# Substitutions at an Acidic and Greasy Site: A Minibinder Against YbeY

A phenylalanine on a target helix, with aspartates nearby, gives this site its character: a binder must satisfy grease and negative charge side by side. The target is the endoribonuclease YbeY from Rhodospirillales, a member of a family known for its role in ribosomal RNA maturation. The binder is a 94-residue minibinder. Every structure and contact below is computed, and the direction of each change in binding is likewise a prediction that no measurement has confirmed.

Target sequence: MNPSVTVDDAVPDVDVLIETERWRDVVPDVETICRAAVIATITHVETARPPQDMHVCILLADDACLRDLNHRFRGVDRPTNVLSFPAVEPDLLAAIGADGPPPDLGDIAIAFETMAAEAKCDGKSLADHLSHLVVHATLHLLGHDHGMEAEAAAMEALETRILAQMGVADPYAEPGNSLQ

Starting binder sequence: PSDLDLDLEKVDFEEIFKDIKKRHPDIDLELEREGDSIFIFAIIDGKKILILEIKGGKFVKMEVSDEYKGLAKFLAIRIMIRVFMKIFVEGRRR

Structure prediction before any mutation:
Amino acid sequence: MNPSVTVDDAVPDVDVLIETERWRDVVPDVETICRAAVIATITHVETARPPQDMHVCILLADDACLRDLNHRFRGVDRPTNVLSFPAVEPDLLAAIGADGPPPDLGDIAIAFETMAAEAKCDGKSLADHLSHLVVHATLHLLGHDHGMEAEAAAMEALETRILAQMGVADPYAEPGNSLQ
Amino acid sequence: PSDLDLDLEKVDFEEIFKDIKKRHPDIDLELEREGDSIFIFAIIDGKKILILEIKGGKFVKMEVSDEYKGLAKFLAIRIMIRVFMKIFVEGRRR
């Protein structure tokens, strides 16, 4: 079958909202990076619905915004690098059939200052670190968790495999490169 | 926690609602203004549900009925994200 369907027709709808042009100035192709990371994650883990039915919204913001979101919805008044807000309970994602409404996976928010500081501290390019954060956050929208030690190792291995498909080096190859 | 002061004059709520409607055509969103408050409602299964209140330029945490808790929470978060986007892009120019 070769219906001349482009790859874009088989990919999720990713809405990238950029709070400040500082993101674009410092991370060239930031929107493309975010979309590629979401696409790679969704296609790798395979869901009951085709990827083109899914939607993800990503807010590229700053520490102040994420601190406020973290406090309001998590009860923690401190900065964080990334937040994931699933729209659908993970168990319900598996139950949504082809005839149901298109699934909105939810929202991701990323803090520029913390992301940039982490990349610098860890010797990673901004593009690679951002890719890792978006893969990580998308896995959370899909119901993956790292609360238990075994779950954390499984999620890190999954992140590494997805990032490798994107040409991004193993983020866990050196001690201290764990995500929060 | 101290919330960010919101300059709501820069926020086009109709644009935000249209964007949400594109992806969620079975949901209608309505806005009512009363004094210094803005109330945002979702119409779900023909029932008008308050999902978000902004009072004096600050978001007020809303309790949502258990019947619609998940959907209402999602809508509130999505709206807040879009409001933050409009304000941070435009409201930080002083």

The phenylalanine is the target's F73. In the starting model, I77 and M80 on the binder's helix 2 touch it. Further along that helix, I81 reaches the target's L59 and D107, while M85 meets L17, I18, E19 and L59. Charge is answered by charge: the binder's R23 pairs with the target's D13 and D15, R78 with D104 and D107, R82 with D15, and R92 with D62. Each trial below alters the incumbent, meaning the best design so far, and the starting design is the first to hold that place.

Trial 1. The substitution is D to W at position 3, in a loop near the binder's N-terminus. The incumbent's D3 makes only slight contact with the target's R72. Checked in silico, D3W looks like a wash, so the incumbent stays. W3 has no lasting contact with the target in the model. Little was at stake in the old contact, which probably explains why a large aromatic ring can replace a small acid here without a predicted effect.

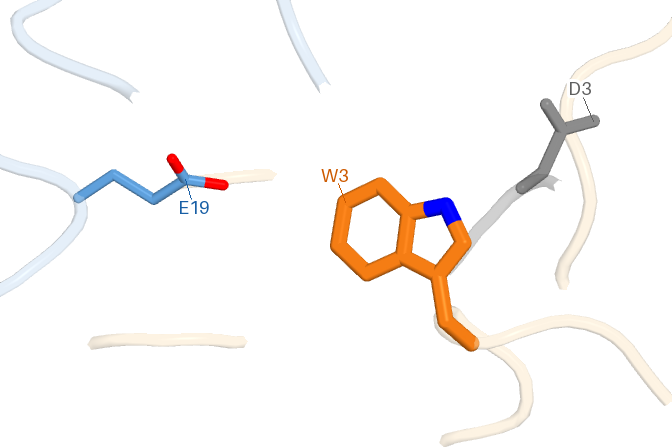
Close-up of D3W, the old binder laid onto the new pose, with the old side chain in gray, the new one in orange and the target's E19 in blue. Here and below, any dashes link polar atoms that lie close in one sampled model; the text follows the consensus of the predictions, so the two can differ.

Trial 2. The substitution is R to K at position 23, on helix 1. R23 forms salt bridges with the target's D13 and D15, and it both hydrogen-bonds to and lies against H55. Versus the incumbent, the R23K variant is predicted to be an equally good binder, and the incumbent is kept. K23 holds the salt bridge with D13 and the contact with H55, but loses the bridge to D15 and the hydrogen bond. The positive charge that both residues carry is probably what matters most.

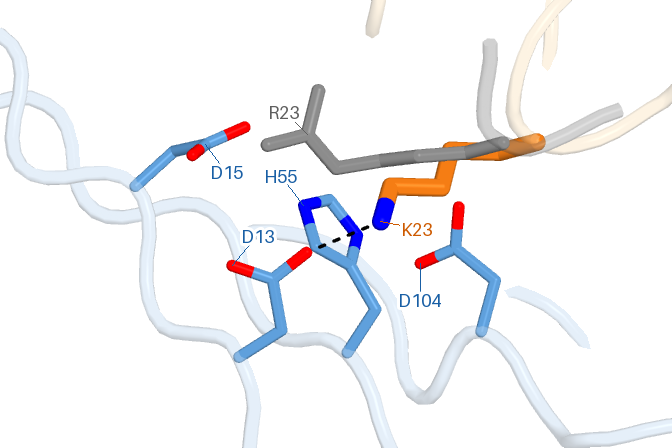
Close-up of R23K, with the target's D13, D15, H55 and D104.

Trial 3. The substitution is I to Y at position 77, on helix 2. I77 nestles against two target phenylalanines, F73 and F85. In silico, the variant's affinity declines greatly relative to the incumbent, which therefore remains. The model finds no dependable placement for this variant, so its new contacts cannot be read. Tyrosine is bulkier than isoleucine and carries a polar hydroxyl, and either feature may suit this greasy spot poorly.

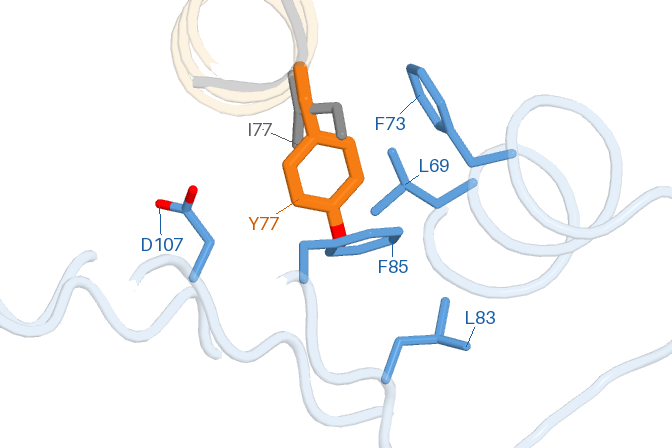
Close-up of I77Y, the variant laid onto the earlier design's pose, with the target's L69, F73, L83, F85 and D107.

Trial 4. The substitution is M to K at position 80, on helix 2. M80 lies against the target's F73. The predicted verdict on M80K is a heavy loss, and the incumbent carries on. Again the modelled complex is too uncertain to yield contacts. The likely reason is that lysine puts a positive charge where a nonpolar side chain had met an aromatic ring.

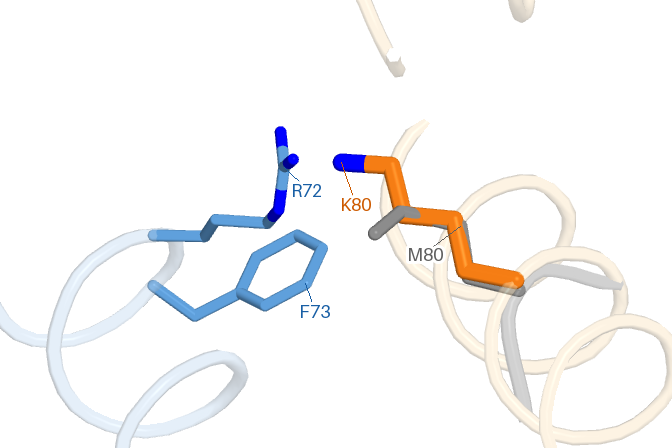
Close-up of M80K, the variant laid onto the earlier design's pose, with the target's R72 and F73.

Trial 5. The substitution is M to T at position 85, on helix 2. M85 touches four target residues: L17, I18, E19 and L59. Under M85T, interaction with the target is predicted to be favoured, a plain improvement, and the variant becomes the incumbent. T85 keeps only the contact with L17, while the binder's I77 gains one with D107. Since the position itself loses contacts, they do not explain the predicted gain.

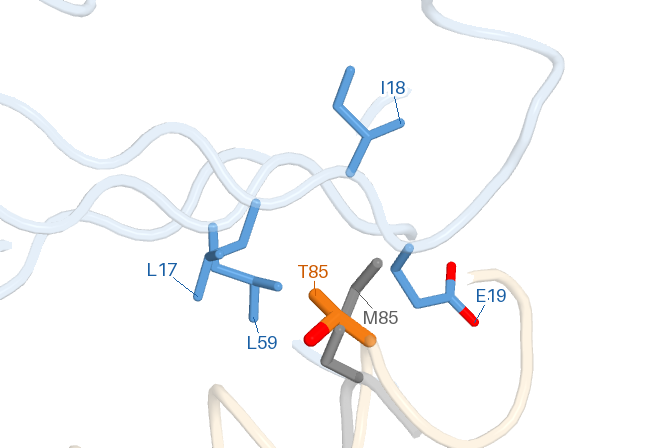
Close-up of M85T, with the target's L17, I18, E19 and L59.

Trial 6. The substitution is V to E at position 60, on strand 4. V60 has only a marginal contact with the target's R72. Relative to the incumbent, V60E probably binds the same, by prediction, and it is not carried forward. The backbone of E60 now hydrogen-bonds to R72, while R23, elsewhere on the binder, loses its salt bridge with D15. The model shows no salt bridge from the glutamate's side chain, so the new charge seems to add little.

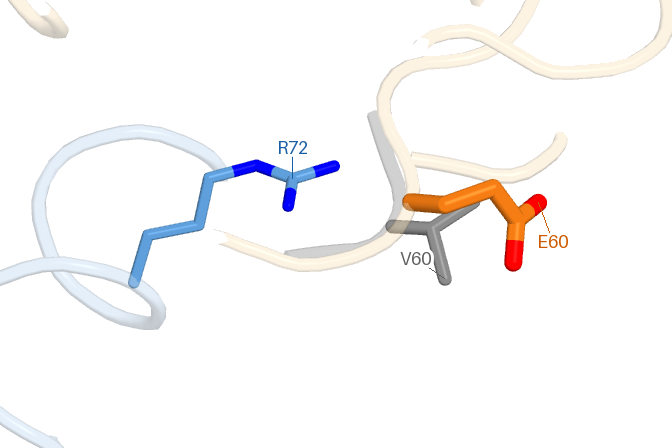
Close-up of V60E, with the target's R72.

Trial 7. The substitution is I to V at position 81, on helix 2. I81 sits against the target's L59 and D107. Checked in silico, I81V looks like a severe downgrade, and the incumbent holds. No trustworthy pose emerges for the variant. Valine is just as nonpolar but slightly smaller, so the loss of size may be to blame, though a penalty this large is more than the known contacts can account for.

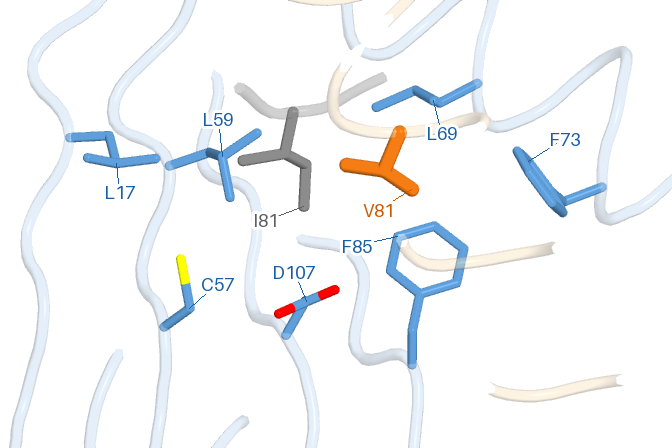
Close-up of I81V, with the target's L17, C57, L59, L69, F73, F85 and D107.

Trial 8. The substitution is R to E at position 82, on helix 2. R82 forms a salt bridge with the target's D15 and also contacts L17. Versus the incumbent, the R82E variant is predicted to be much the weaker binder, and it is set aside. Its placement is unresolved in the model. The probable cause is charge: glutamate is negative, so it would repel D15 where arginine attracts it.

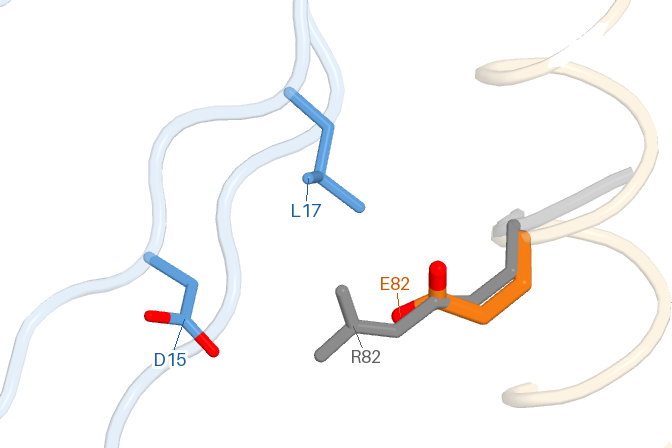
Close-up of R82E, the variant laid onto the earlier design's pose, with the target's D15 and L17.

Trial 9. The substitution is M to P at position 62, in a loop. M62 makes contact with the target's F73. In silico, the variant's affinity is on par with the incumbent's, and the incumbent stays. P62 has no stable contact of its own, but the neighbouring K61 now touches F73, and R23 loses its bridge to D15. The contact from K61 may partly make up for the one lost.

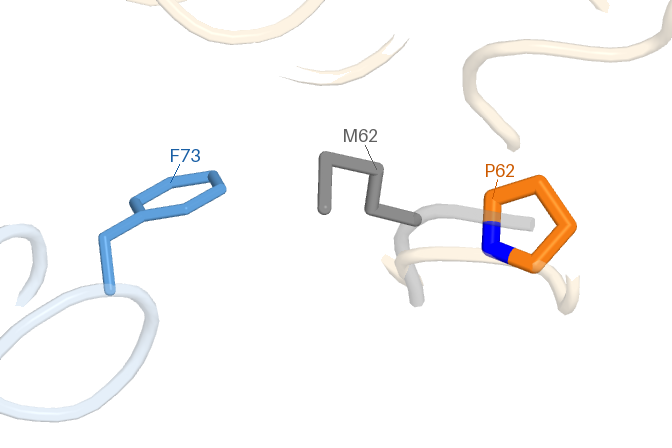
Close-up of M62P, with the target's F73.

Trial 10. The substitution is I to D at position 77, on helix 2. In the incumbent, I77 touches the target's F73, F85 and D107. The predicted verdict on I77D is a large loss, and the incumbent is retained. The model cannot place the variant reliably. Aspartate swaps a nonpolar side chain for a negative one, probably a poor match both for two phenylalanines and for the acidic D107.

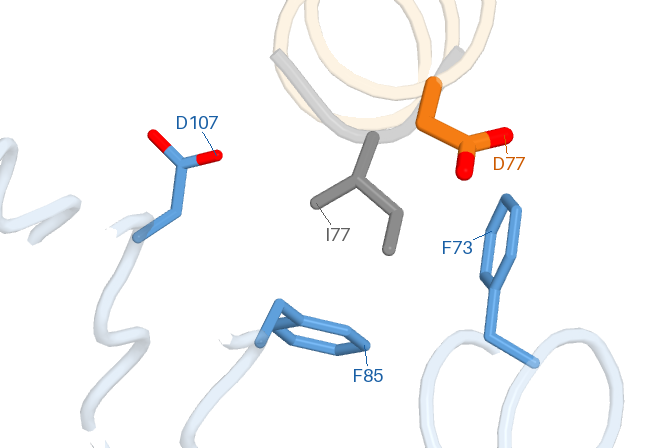
Close-up of I77D, with the target's F73, F85 and D107.

Trial 11. The substitution is I to S at position 81, on helix 2. I81 still lies against the target's L59 and D107. Under I81S, interaction with the target is predicted to be strongly disfavoured, leaving the incumbent in place. No firm pose is available to inspect. Serine is both smaller and more polar than isoleucine, and either difference could weaken the contact with L59.

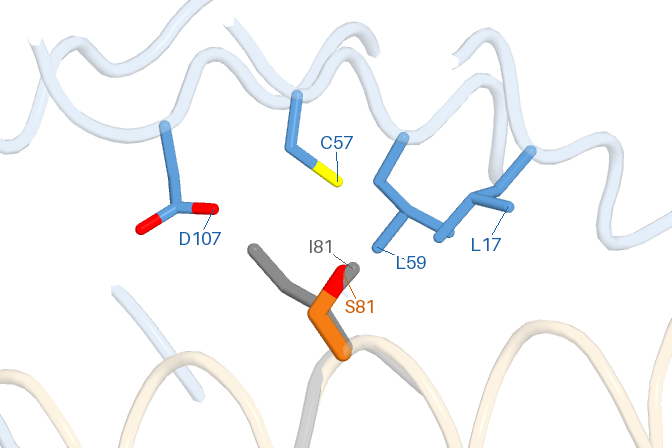
Close-up of I81S, the variant laid onto the earlier design's pose, with the target's L17, C57, L59 and D107.

Trial 12. The substitution is V to W at position 60, on strand 4. V60 has the same marginal contact with the target's R72 as before. Relative to the incumbent, V60W probably binds the same, by prediction, and the incumbent remains. W60 hydrogen-bonds to R72 through its backbone and also rests against that residue. The extra contact apparently brings little, perhaps because this position matters less than those on helix 2.

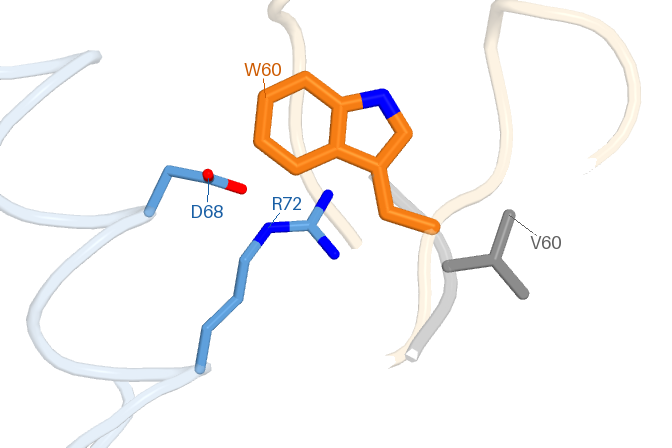
Close-up of V60W, with the target's D68 and R72.

Trial 13. The substitution is F to V at position 88, on helix 2. F88 contacts the target's E19. Checked in silico, F88V looks like a binder upgrade of plain size, and it becomes the incumbent. V88 still touches E19, and I81 gains a contact with L17, while R23 gives up its bridge to D15. A smaller side chain may simply suit this spot better, but the contacts give only thin support for that.

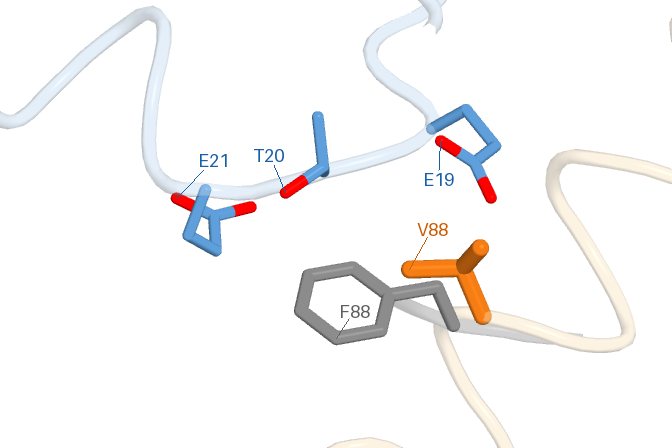
Close-up of F88V, with the target's E19, T20 and E21.

Trial 14. The substitution is K to Q at position 61, on strand 4. K61 has only a faint contact with the target's R72. Versus the incumbent, the K61Q variant is predicted to be far the weaker binder, and it is dropped. Q61 has no settled contact, and three others vanish elsewhere: the binder's L4 with C65, H24 with D104, and I77 with D107. These losses fit the prediction, but why a change at position 61 should cause them is unclear.

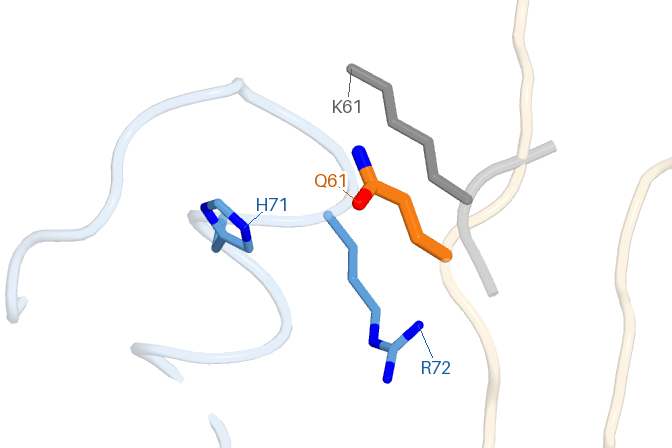
Close-up of K61Q, with the target's H71 and R72.

Trial 15. Two substitutions arrive together, L to Q at position 75 and K to F at position 86, both on helix 2. Neither L75 nor K86 has a steady contact with the target. In silico, the variant's affinity improves greatly over the incumbent's, and the pair is carried forward. The whole pose shifts. F86 now touches the target's L17, while Q75 touches nothing on the target. M62 gains R72, and F74 trades D104 for the target's V88 and E89; K73 loses F73, and I77 loses F85. An aromatic ring against a leucine is a plausible source of benefit, but the two changes were never separated, so the credit stays shared.

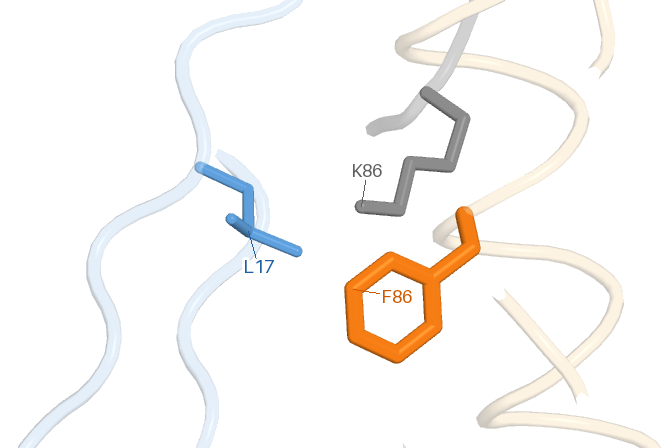
Close-up of K86F, the old binder laid onto the new pose, with the target's L17.

Trial 16. The substitution is T to M at position 85, on helix 2, restoring the residue of the starting design. In the shifted pose, T85 contacts only the target's L59. The predicted verdict on T85M is a plain gain, and it becomes the incumbent. M85 touches L17, C57, L59 and D107, though F74 loses the target's V88 and E89. Methionine's longer, nonpolar side chain probably fills this new setting better. The same exchange ran the other way in Trial 5, so the preference appears to depend on the surroundings.

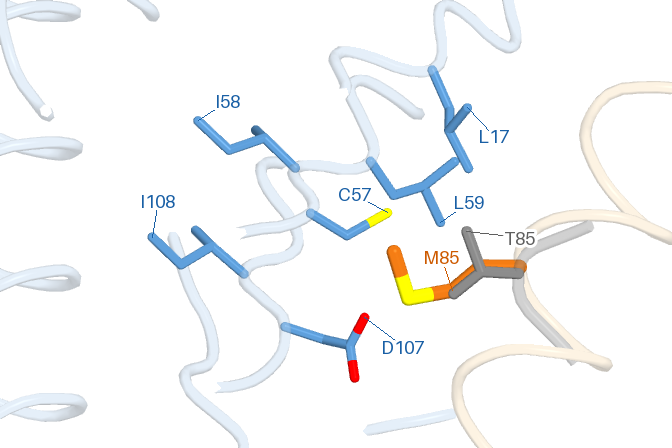
Close-up of T85M, with the target's L17, C57, I58, L59, D107 and I108.

Trial 17. The substitution is V to N at position 89, on helix 2. V89 lies against the target's L17 and E19. Under V89N, interaction with the target is predicted to be unaffected, and the incumbent stands. N89 keeps L17, and its side chain hydrogen-bonds to the backbone of I18 and E19. F74 regains the target's V88 and E89, but M85 loses L17. The new polar contacts may be offset by the nonpolar one given up.

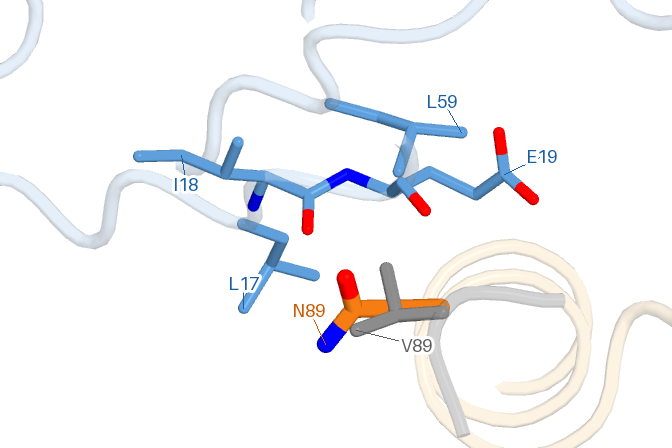
Close-up of V89N, with the target's L17, I18, E19 and L59.

The overall best is therefore the design from Trial 16. It differs from the start by L75Q, K86F and F88V, with methionine back at position 85, and it is predicted to bind far better than the starting design, through an interface modelled with confidence.

Final binder sequence: PSDLDLDLEKVDFEEIFKDIKKRHPDIDLELEREGDSIFIFAIIDGKKILILEIKGGKFVKMEVSDEYKGLAKFQAIRIMIRVFMFIVVEGRRR

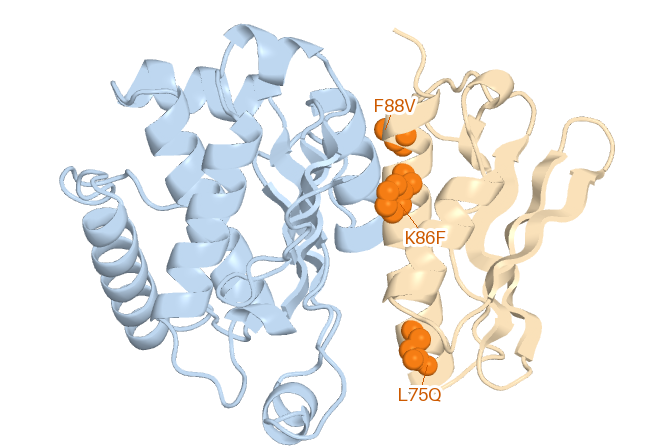
The whole final complex, with the target in pale blue, the binder in pale orange and the side chains that differ from the start as orange spheres.

What this target wants, so far as the predictions show, is a helix with a nonpolar face and well-placed positive charges. Helix 2 carries most of the interface. Position 77 favors isoleucine near F73 and F85; tyrosine and aspartate both fare far worse. Position 80 favors a nonpolar side chain against F73, and lysine there is costly. Position 81 favors isoleucine in particular, since even valine is heavily penalized.

At position 82, the predictions favor arginine, which in the final model pairs with D104 and D107; an acid there is best avoided. At position 23, arginine and lysine come out alike, so a positive charge near D13 seems sufficient. R78, R92 and R94 also meet the target in the final model, but were never varied.

Near L17 and E19, valine is favored over phenylalanine at position 88, and methionine at position 85 once the pose has shifted. Phenylalanine at position 86 looks promising, although its benefit cannot be told apart from that of glutamine at position 75. Positions 3, 60, 62 and 89 tolerate the changes tried, and so offer little predicted return. Position 61 is a caution: its lysine hardly meets the target, yet glutamine there is predicted to be costly, so a sparse contact does not prove that a residue is free to change.